Mutating a minibinder against a Persicobacter Fic family protein

The binder covered a mostly helical face of a Fic family protein from Persicobacter, where hydrophobic side chains lay among charged and polar ones.

Target sequence: MRKFTYLSKASLLEIQATSINRFGGLHGIKSPEHEGLIDSVLSHIQNDDYYPDLVSKSTFLYWSLIKNHCFQDGNKRVALASVISFWFGNGVDPDRISDFVRDQGANLTENIAGGKVEREELYQIIAKVLDEPSAMQ

Starting binder, 78 residues: MRSLASALRLIAKAAEAAFRAWDGEPSNGDDNAILILVGEDDDFLRRAIRKAKREGADDPDNQLAIRILEQILERRRR

Predicted structure:
């Protein structure tokens, strides 16, 4: 049975604070409503019925952090750093992580934010990075 | 198969270009590694320290990785 290690809200807040301390901006989550969106994302990816594998979990996490804009500042950096942290914590090959960040990284994050990349396209990109068989057999 | 220090250096170096693209600010690899690692839980960080020590406690790259990991754990104890 495959088990995953998940980011917590505390993890996301630590990532955001680290990013703000380094790059500037305002700490914290925009509002209680945005905090609810973070709680929802982190809860949803743990539901294996809807998100059965690392590809589906990563797609929803990354997509939602970009689109929901829950932090005061640093949302793009938080989204990218969070998906990297999620993969690294789950044993994804560092060469694959590095290739993704180098080849896609900022451009992919920008294109998702700008509506140029659809969620299904993101799914296909992440599937190639992770090269992971379906959890269904 | 990469050592822990090599994996962190590789990912942090790749992340440099992405994080700079949004502000144009220079950054260093240690800060990028911290940004990636602060998302990991304490059990992961402790396992990573043990792995880096097993891979060569006297290697400067492993010493740097251990220092970063211990810094994150120390901050969490406050």
């Amino acid at each position: 049975m495959r088990k995953f290690t998940y980011l917590s809200k505390a993890s996301l807040l630590e990532i955001q604070a680290t990013s703000i301390n380094r790059f500037g901006g305002l700490h914290g989550i925009k509002s209680p409503e945005h905090e609810g969106l973070i709680d929802s994302v982190l809860s949803h990816i743990q539901n294996d019925d809807y998100y059965p594998d690392l590809v589906s979990k990563s797609t929803f996490l990354y997509w939602s952090l970009i689109k929901n804009h829950c932090f005061q500042d640093g949302n793009k950096r938080v989204a990218l750093a969070s998906v990297i942290s999620f993969w690294f914590g789950n044993g994804v090959d560092p060469d694959r992580i590095s290739d993704f960040v180098r080849d896609q990284g900022a451009n992919l994050t920008e294109n998702i934010a700008g509506g140029k990349v659809e969620r299904e396209e993101l799914y296909q990109i992440i599937a190639k990075v992770l090269d992971e068989p379906s959890a269904m057999q | 198969m990469r050592s822990l220090a090599s994996a962190l250096r590789l990912i942090a170096k790749a992340a440099e270009a992405a994080f700079r693209a949004w502000d144009g600010e220079p950054s260093n690899g240690d800060d990028n590694a911290i940004l990636i690692l602060v998302g990991e839980d304490d059990d992961f960080l402790r396992r990573a320290i043990r792995k880096a020590k097993r891979e060569g406690a006297d290697d400067p790259d492993n010493q740097l990785a251990i220092r970063i990991l211990e810094q994150i754990l120390e901050r969490r104890r406050r």

Everything here was evaluated in silico, so structures and binding effects alike were computed rather than measured. Each design was made from the best so far, the working design, and compared with it.

The first design changed binder Phe44 to Trp, in helix 3, where the ring lay against target Phe88 and Gly89. Predicted stability was essentially unchanged, and the mutation was left behind. The indole kept both contacts and hydrogen bonded to the Gly89 backbone, but contacts lost elsewhere may have offset this.

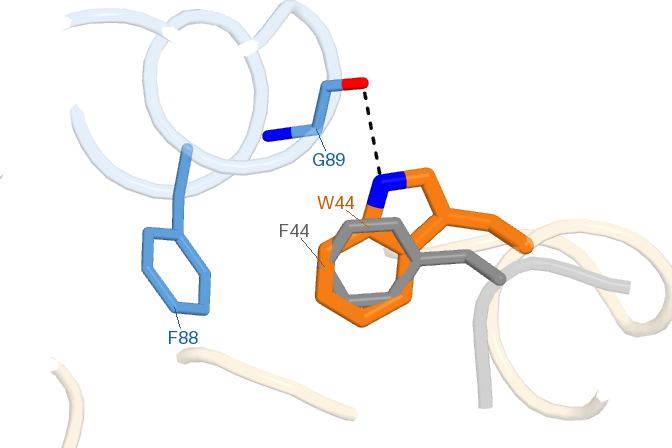
Phe44 to Trp beside target Phe88 and Gly89, with the old side chain gray, the new one orange and target residues blue. Each close-up shows one of several predicted models, with close polar atoms joined by dashes; the text goes by what most predictions agree on, which may be fewer bonds.

Next came Asn28 to Asp, at a loop residue that only grazed target Arg22. Binding was expected to stay about the same, so Asn remained. Despite its complementary charge, Asp made no lasting target contact.

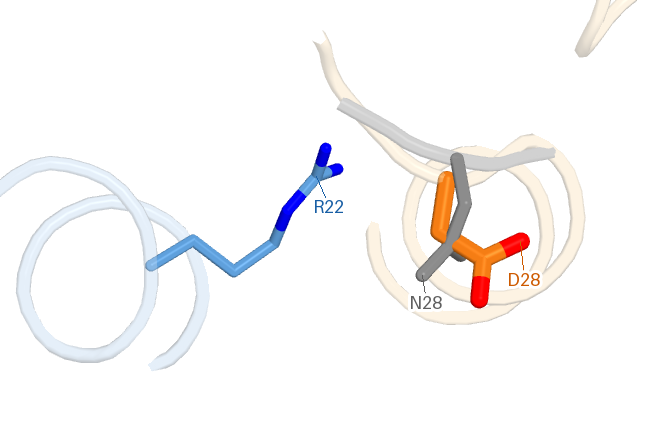
Asn28 to Asp near target Arg22.

Trp22 to Met replaced a helix 1 residue that contacted target Lys76, Arg77, Leu80, Ala106 and Thr109 and hydrogen bonded to Glu110. This was predicted to destabilize the complex and was dropped. The binder could not be placed reliably; methionine probably lacked the breadth of the indole, as well as its hydrogen bond donor.

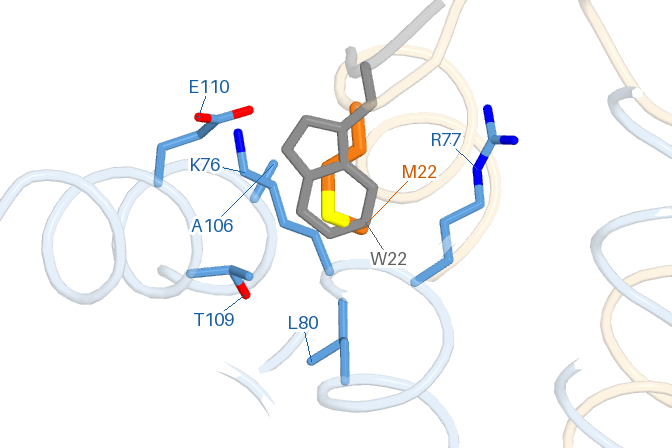
Trp22 to Met among target Lys76, Arg77, Leu80, Ala106, Thr109 and Glu110.

Glu40 to Asp shortened a loop residue that hydrogen bonded to target Ser85 and the Gly89 backbone. A weaker binder was expected, and Glu stayed. The pose was uncertain, but with charge conserved, lost reach was the likely cause.

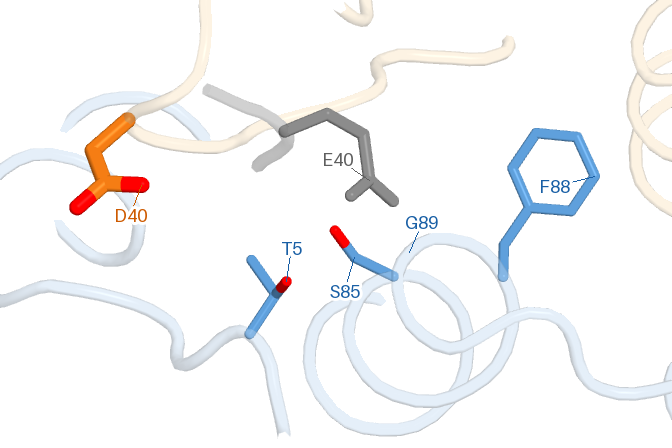
Glu40 to Asp, overlaid on the earlier pose, near target Ser85, Phe88 and Gly89.

Ala15 to Phe enlarged a helix 1 residue that just brushed target Val101. The mutation was predicted to stabilize the complex, and this became the working design. The ring packed against Leu80, Ala81, Ile84 and Val101, apparently filling a hydrophobic hollow that alanine had left open.

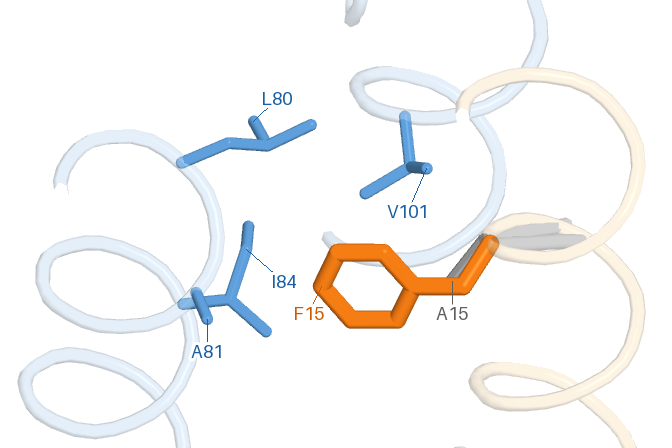
Ala15 to Phe among target Leu80, Ala81, Ile84 and Val101.

In helix 2, Val38 to Asn altered a residue resting on target Glu14 and Ile15. The design was expected to be a much weaker binder and was discarded. No dependable pose emerged; presumably a polar amide was a poor partner for Ile15 and the aliphatic stem of Glu14.

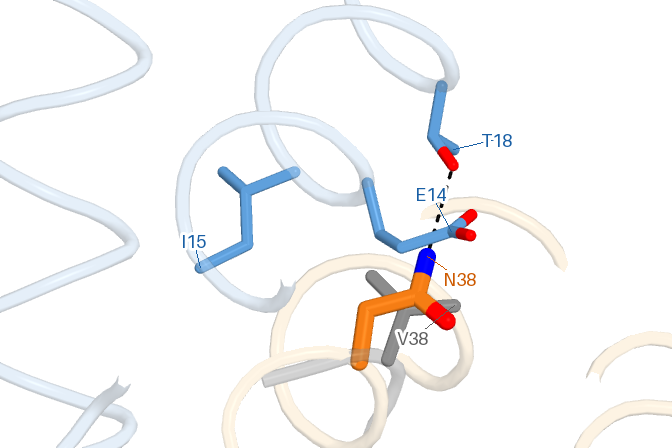
Val38 to Asn beside target Glu14, Ile15 and Thr18.

Leu4 to Ala and Ala18 to Val came together in helix 1. Leu4 had grazed target Phe88, and Ala18 had lightly touched Leu80, Val101 and Ala106. The pair was predicted to destabilize the complex severely and was rejected. Without a reliable pose, those slight contacts explained little, though beta-branched valine is generally less comfortable in a helix.

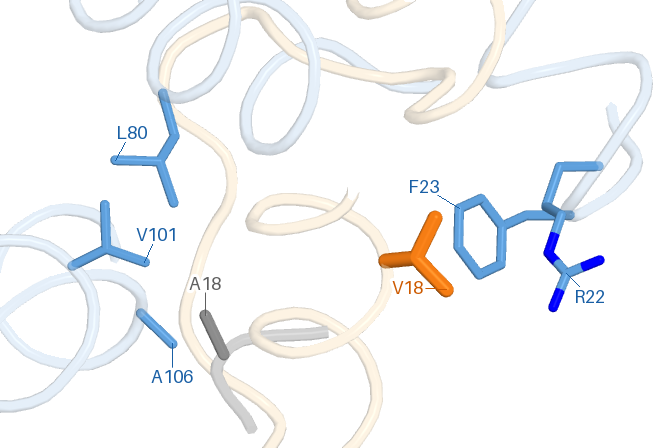
Ala18 to Val, overlaid on the earlier pose, near target Leu80, Val101 and Ala106.

Phe15 to Val revisited the ring lying against target Leu80, Ala81, Ile84 and Val101. The prediction was a less stable complex, so Phe stayed. Valine only skimmed Ile84 and Val101 and, like alanine, seemed too small for the hollow.

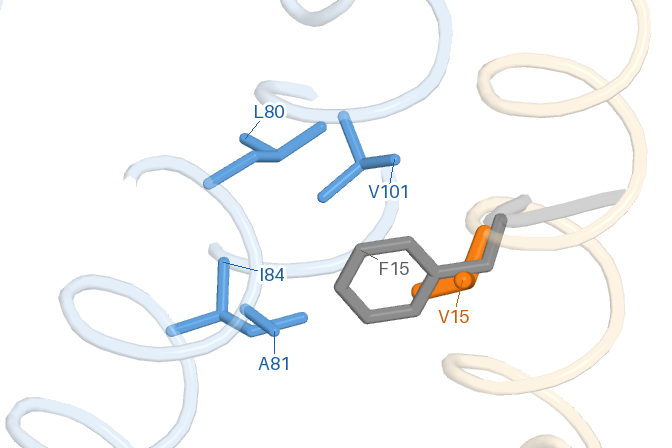
Phe15 to Val among target Leu80, Ala81, Ile84 and Val101.

The next design combined Leu37 to Ala with Glu40 to Asp. Leu37, in helix 2, had been in faint contact with target Phe88, while Glu40 hydrogen bonded to Ser85. Much weaker binding was expected, and neither was kept. The binder's placement was unclear. Asp40 had already been unfavorable alone, and trimming the leucine may have added to the cost.

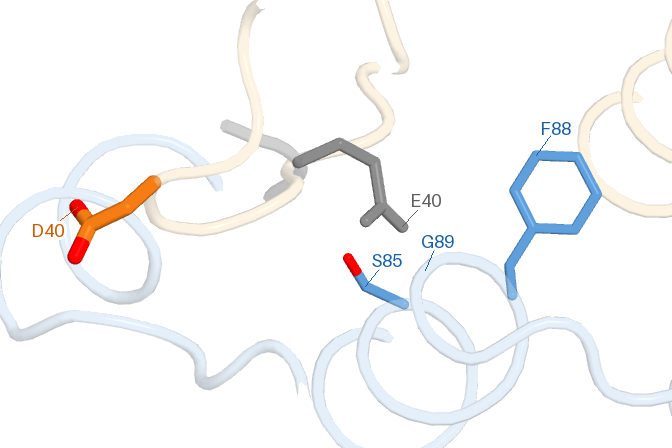
Glu40 to Asp, overlaid on the earlier pose, beside target Ser85, Phe88 and Gly89.

Phe19 to His was paired with Arg76 to Gln. Phe19, in helix 1, packed against target Phe23 and Arg77, and the binder's Arg76, in helix 4, formed a salt bridge with target Glu14. Together they were predicted to destabilize the complex greatly and were set aside. The pose was unresolved, and weaker aromatic packing, the missing charge, or both could have been responsible.

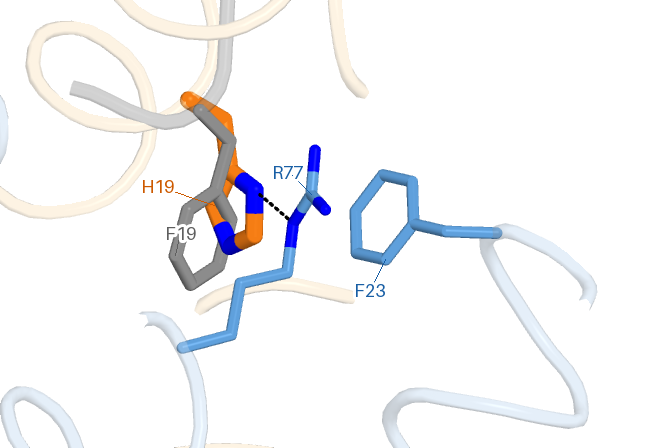
Phe19 to His beside target Phe23 and Arg77.

Phe19 to Asp and Phe44 to Tyr changed the rings facing target Phe23 and Arg77, and Phe88 and Gly89, respectively. This design was expected to bind far more weakly and went no further. It had no trustworthy pose. A small carboxylate was plausibly a poor substitute against Phe23, although the tyrosine could have contributed.

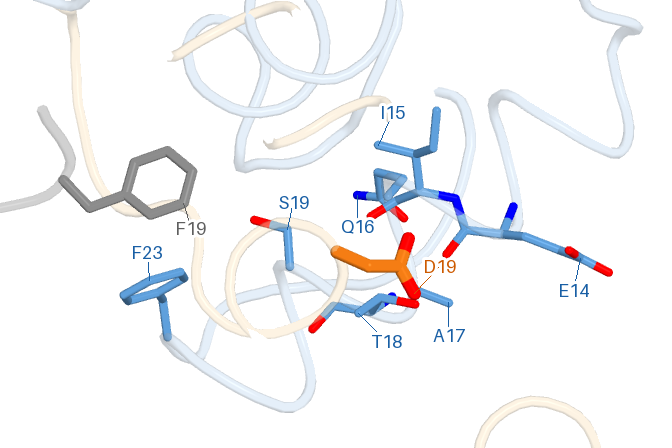
Phe19 to Asp, overlaid on the earlier pose, near target Thr18, Ser19 and Phe23.

Ile11 to Val removed a carbon from a helix 1 residue nestled against target Phe88, Pro94 and Ile97. Destabilization was predicted, and Ile was retained. Valine still met Pro94 and Ile97 but no longer reached Phe88, suggesting that the full length of isoleucine mattered.

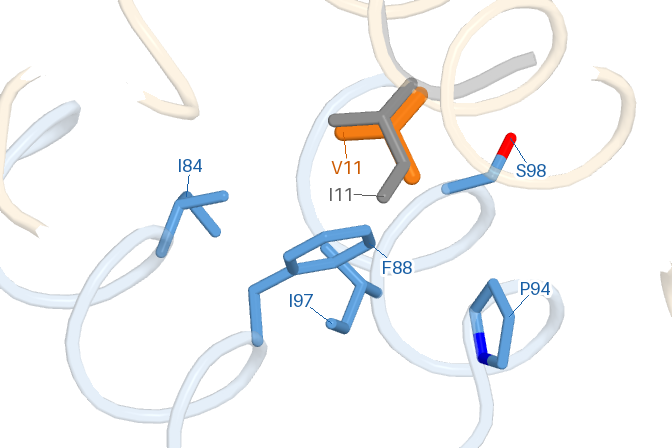
Ile11 to Val among target Phe88, Pro94 and Ile97.

Arg2 to Gln, in the N-terminal loop, was tried with Phe44 to Tyr. Arg2 had formed a salt bridge with target Asp95, and Phe44 lay on Phe88 and Gly89. A far weaker binder was expected, so both were dropped. The model was too uncertain to show contacts. Glutamine could not preserve the salt bridge, but Tyr44, now in two unfavorable pairs, was also suspect.

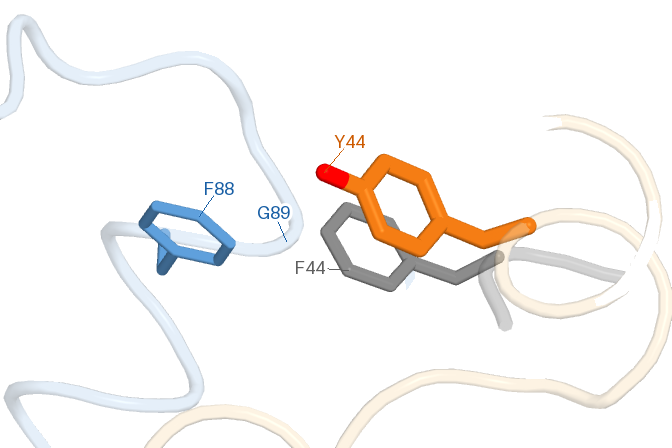
Phe44 to Tyr beside target Phe88 and Gly89.

Ala21 to Glu and Arg76 to His followed. Ala21, in helix 1, had just reached target Ala106, and Arg76 was paired with target Glu14. The combination was predicted to stabilize the complex and became the working design. Glu21 packed against Ala106 and His76 against Glu14, while binder Arg75 took over the salt bridge. Binder Leu4 and Leu37 settled onto target Phe88, and Glu40 lost its hydrogen bond to Ser85. The gain may have come from this wider adjustment, and neither mutation could be credited alone.

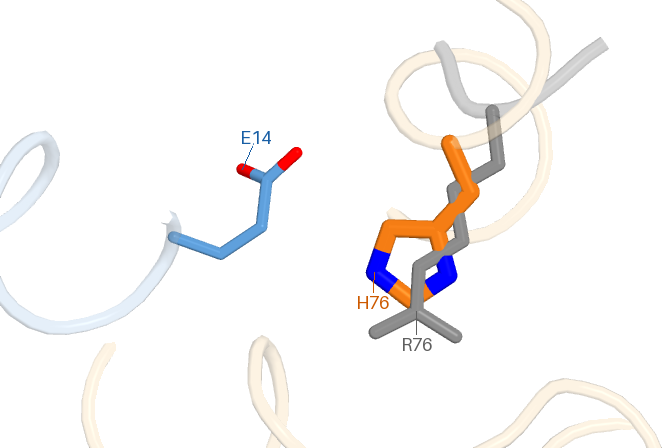
Arg76 to His beside target Glu14.

Ala18 to Leu was combined with Glu40 to Phe. Ala18 still made only glancing contact with target Leu80, Val101 and Ala106, and Glu40 rested on Ser85. This was expected to be a much stronger binder, and it became the working design. Leu18 packed against Leu80, Val101, Gly105 and Ala106, while Phe40 spread over Ser85, Phe88 and Gly89. Both probably buried more nonpolar surface, though their shares were unknown. Leucine suits a helix better than the valine tried earlier, and phenylalanine reaches farther than aspartate.

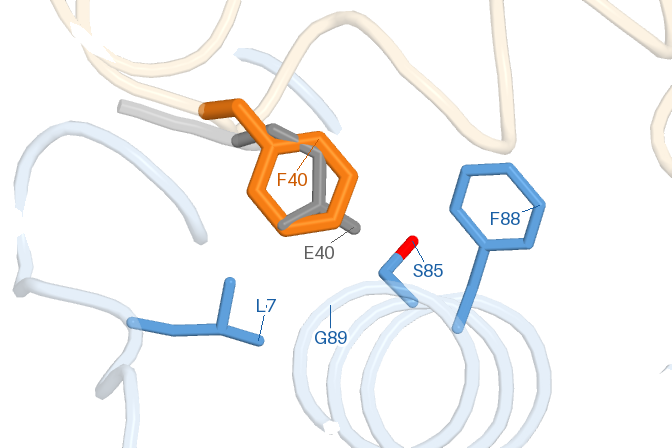
Glu40 to Phe near target Leu7, Ser85, Phe88 and Gly89.

Phe44 to Trp was then tried with His76 to Arg. Phe44 now lay on target Gly89, and His76 only brushed Glu14. Predicted stability hardly moved, and the working design stood. Trp44 traded Gly89 for Phe88, and Arg76 remained marginal, so neither position seemed sensitive to these swaps.

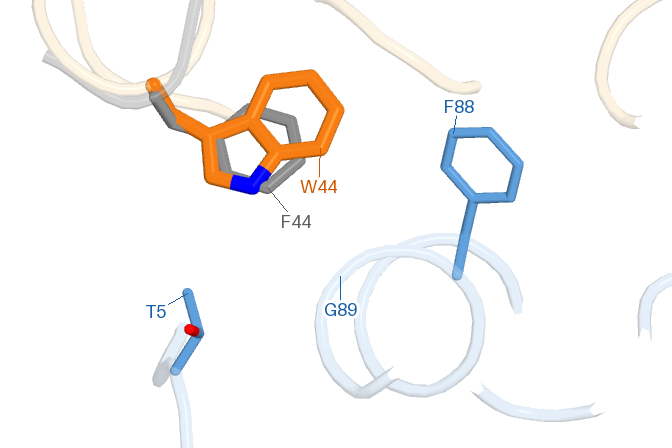
Phe44 to Trp near target Thr5, Phe88 and Gly89.

The best design overall carried Ala15 to Phe, Ala18 to Leu, Ala21 to Glu, Glu40 to Phe and Arg76 to His. Its interface was modelled with confidence, and it was expected to be a much stronger binder than the starting design.

Final binder: MRSLASALRLIAKAFEALFREWDGEPSNGDDNAILILVGFDDDFLRRAIRKAKREGADDPDNQLAIRILEQILERHRR

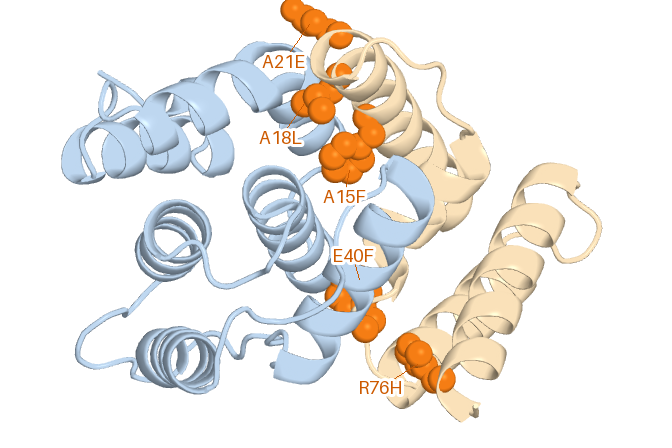
The final complex, with the target pale blue, the binder pale orange and side chains that differ from the start as orange spheres.

Overall, the predictions favored large hydrophobic side chains along binder helix 1: Ile11 reaching target Phe88, Phe15 against Leu80, Ile84 and Val101, and Trp22 spanning Lys76 to Glu110 with a hydrogen bond to the latter. They also favored nonpolar Val38 against target Ile15 and, as a pair, Leu18 beside Ala106 and Phe40 over Phe88. Evidence for keeping Phe19 against target Phe23 and Arg2 against Asp95 came only from double mutations. Binder position 28 tolerated Asp, 44 took Phe or Trp, and 76 took His or Arg. The predictions argued against shrinking positions 11, 15 or 22, placing Asn at 38 or Asp at 40, and, less certainly, introducing Val18, Tyr44 or a polar residue at 19.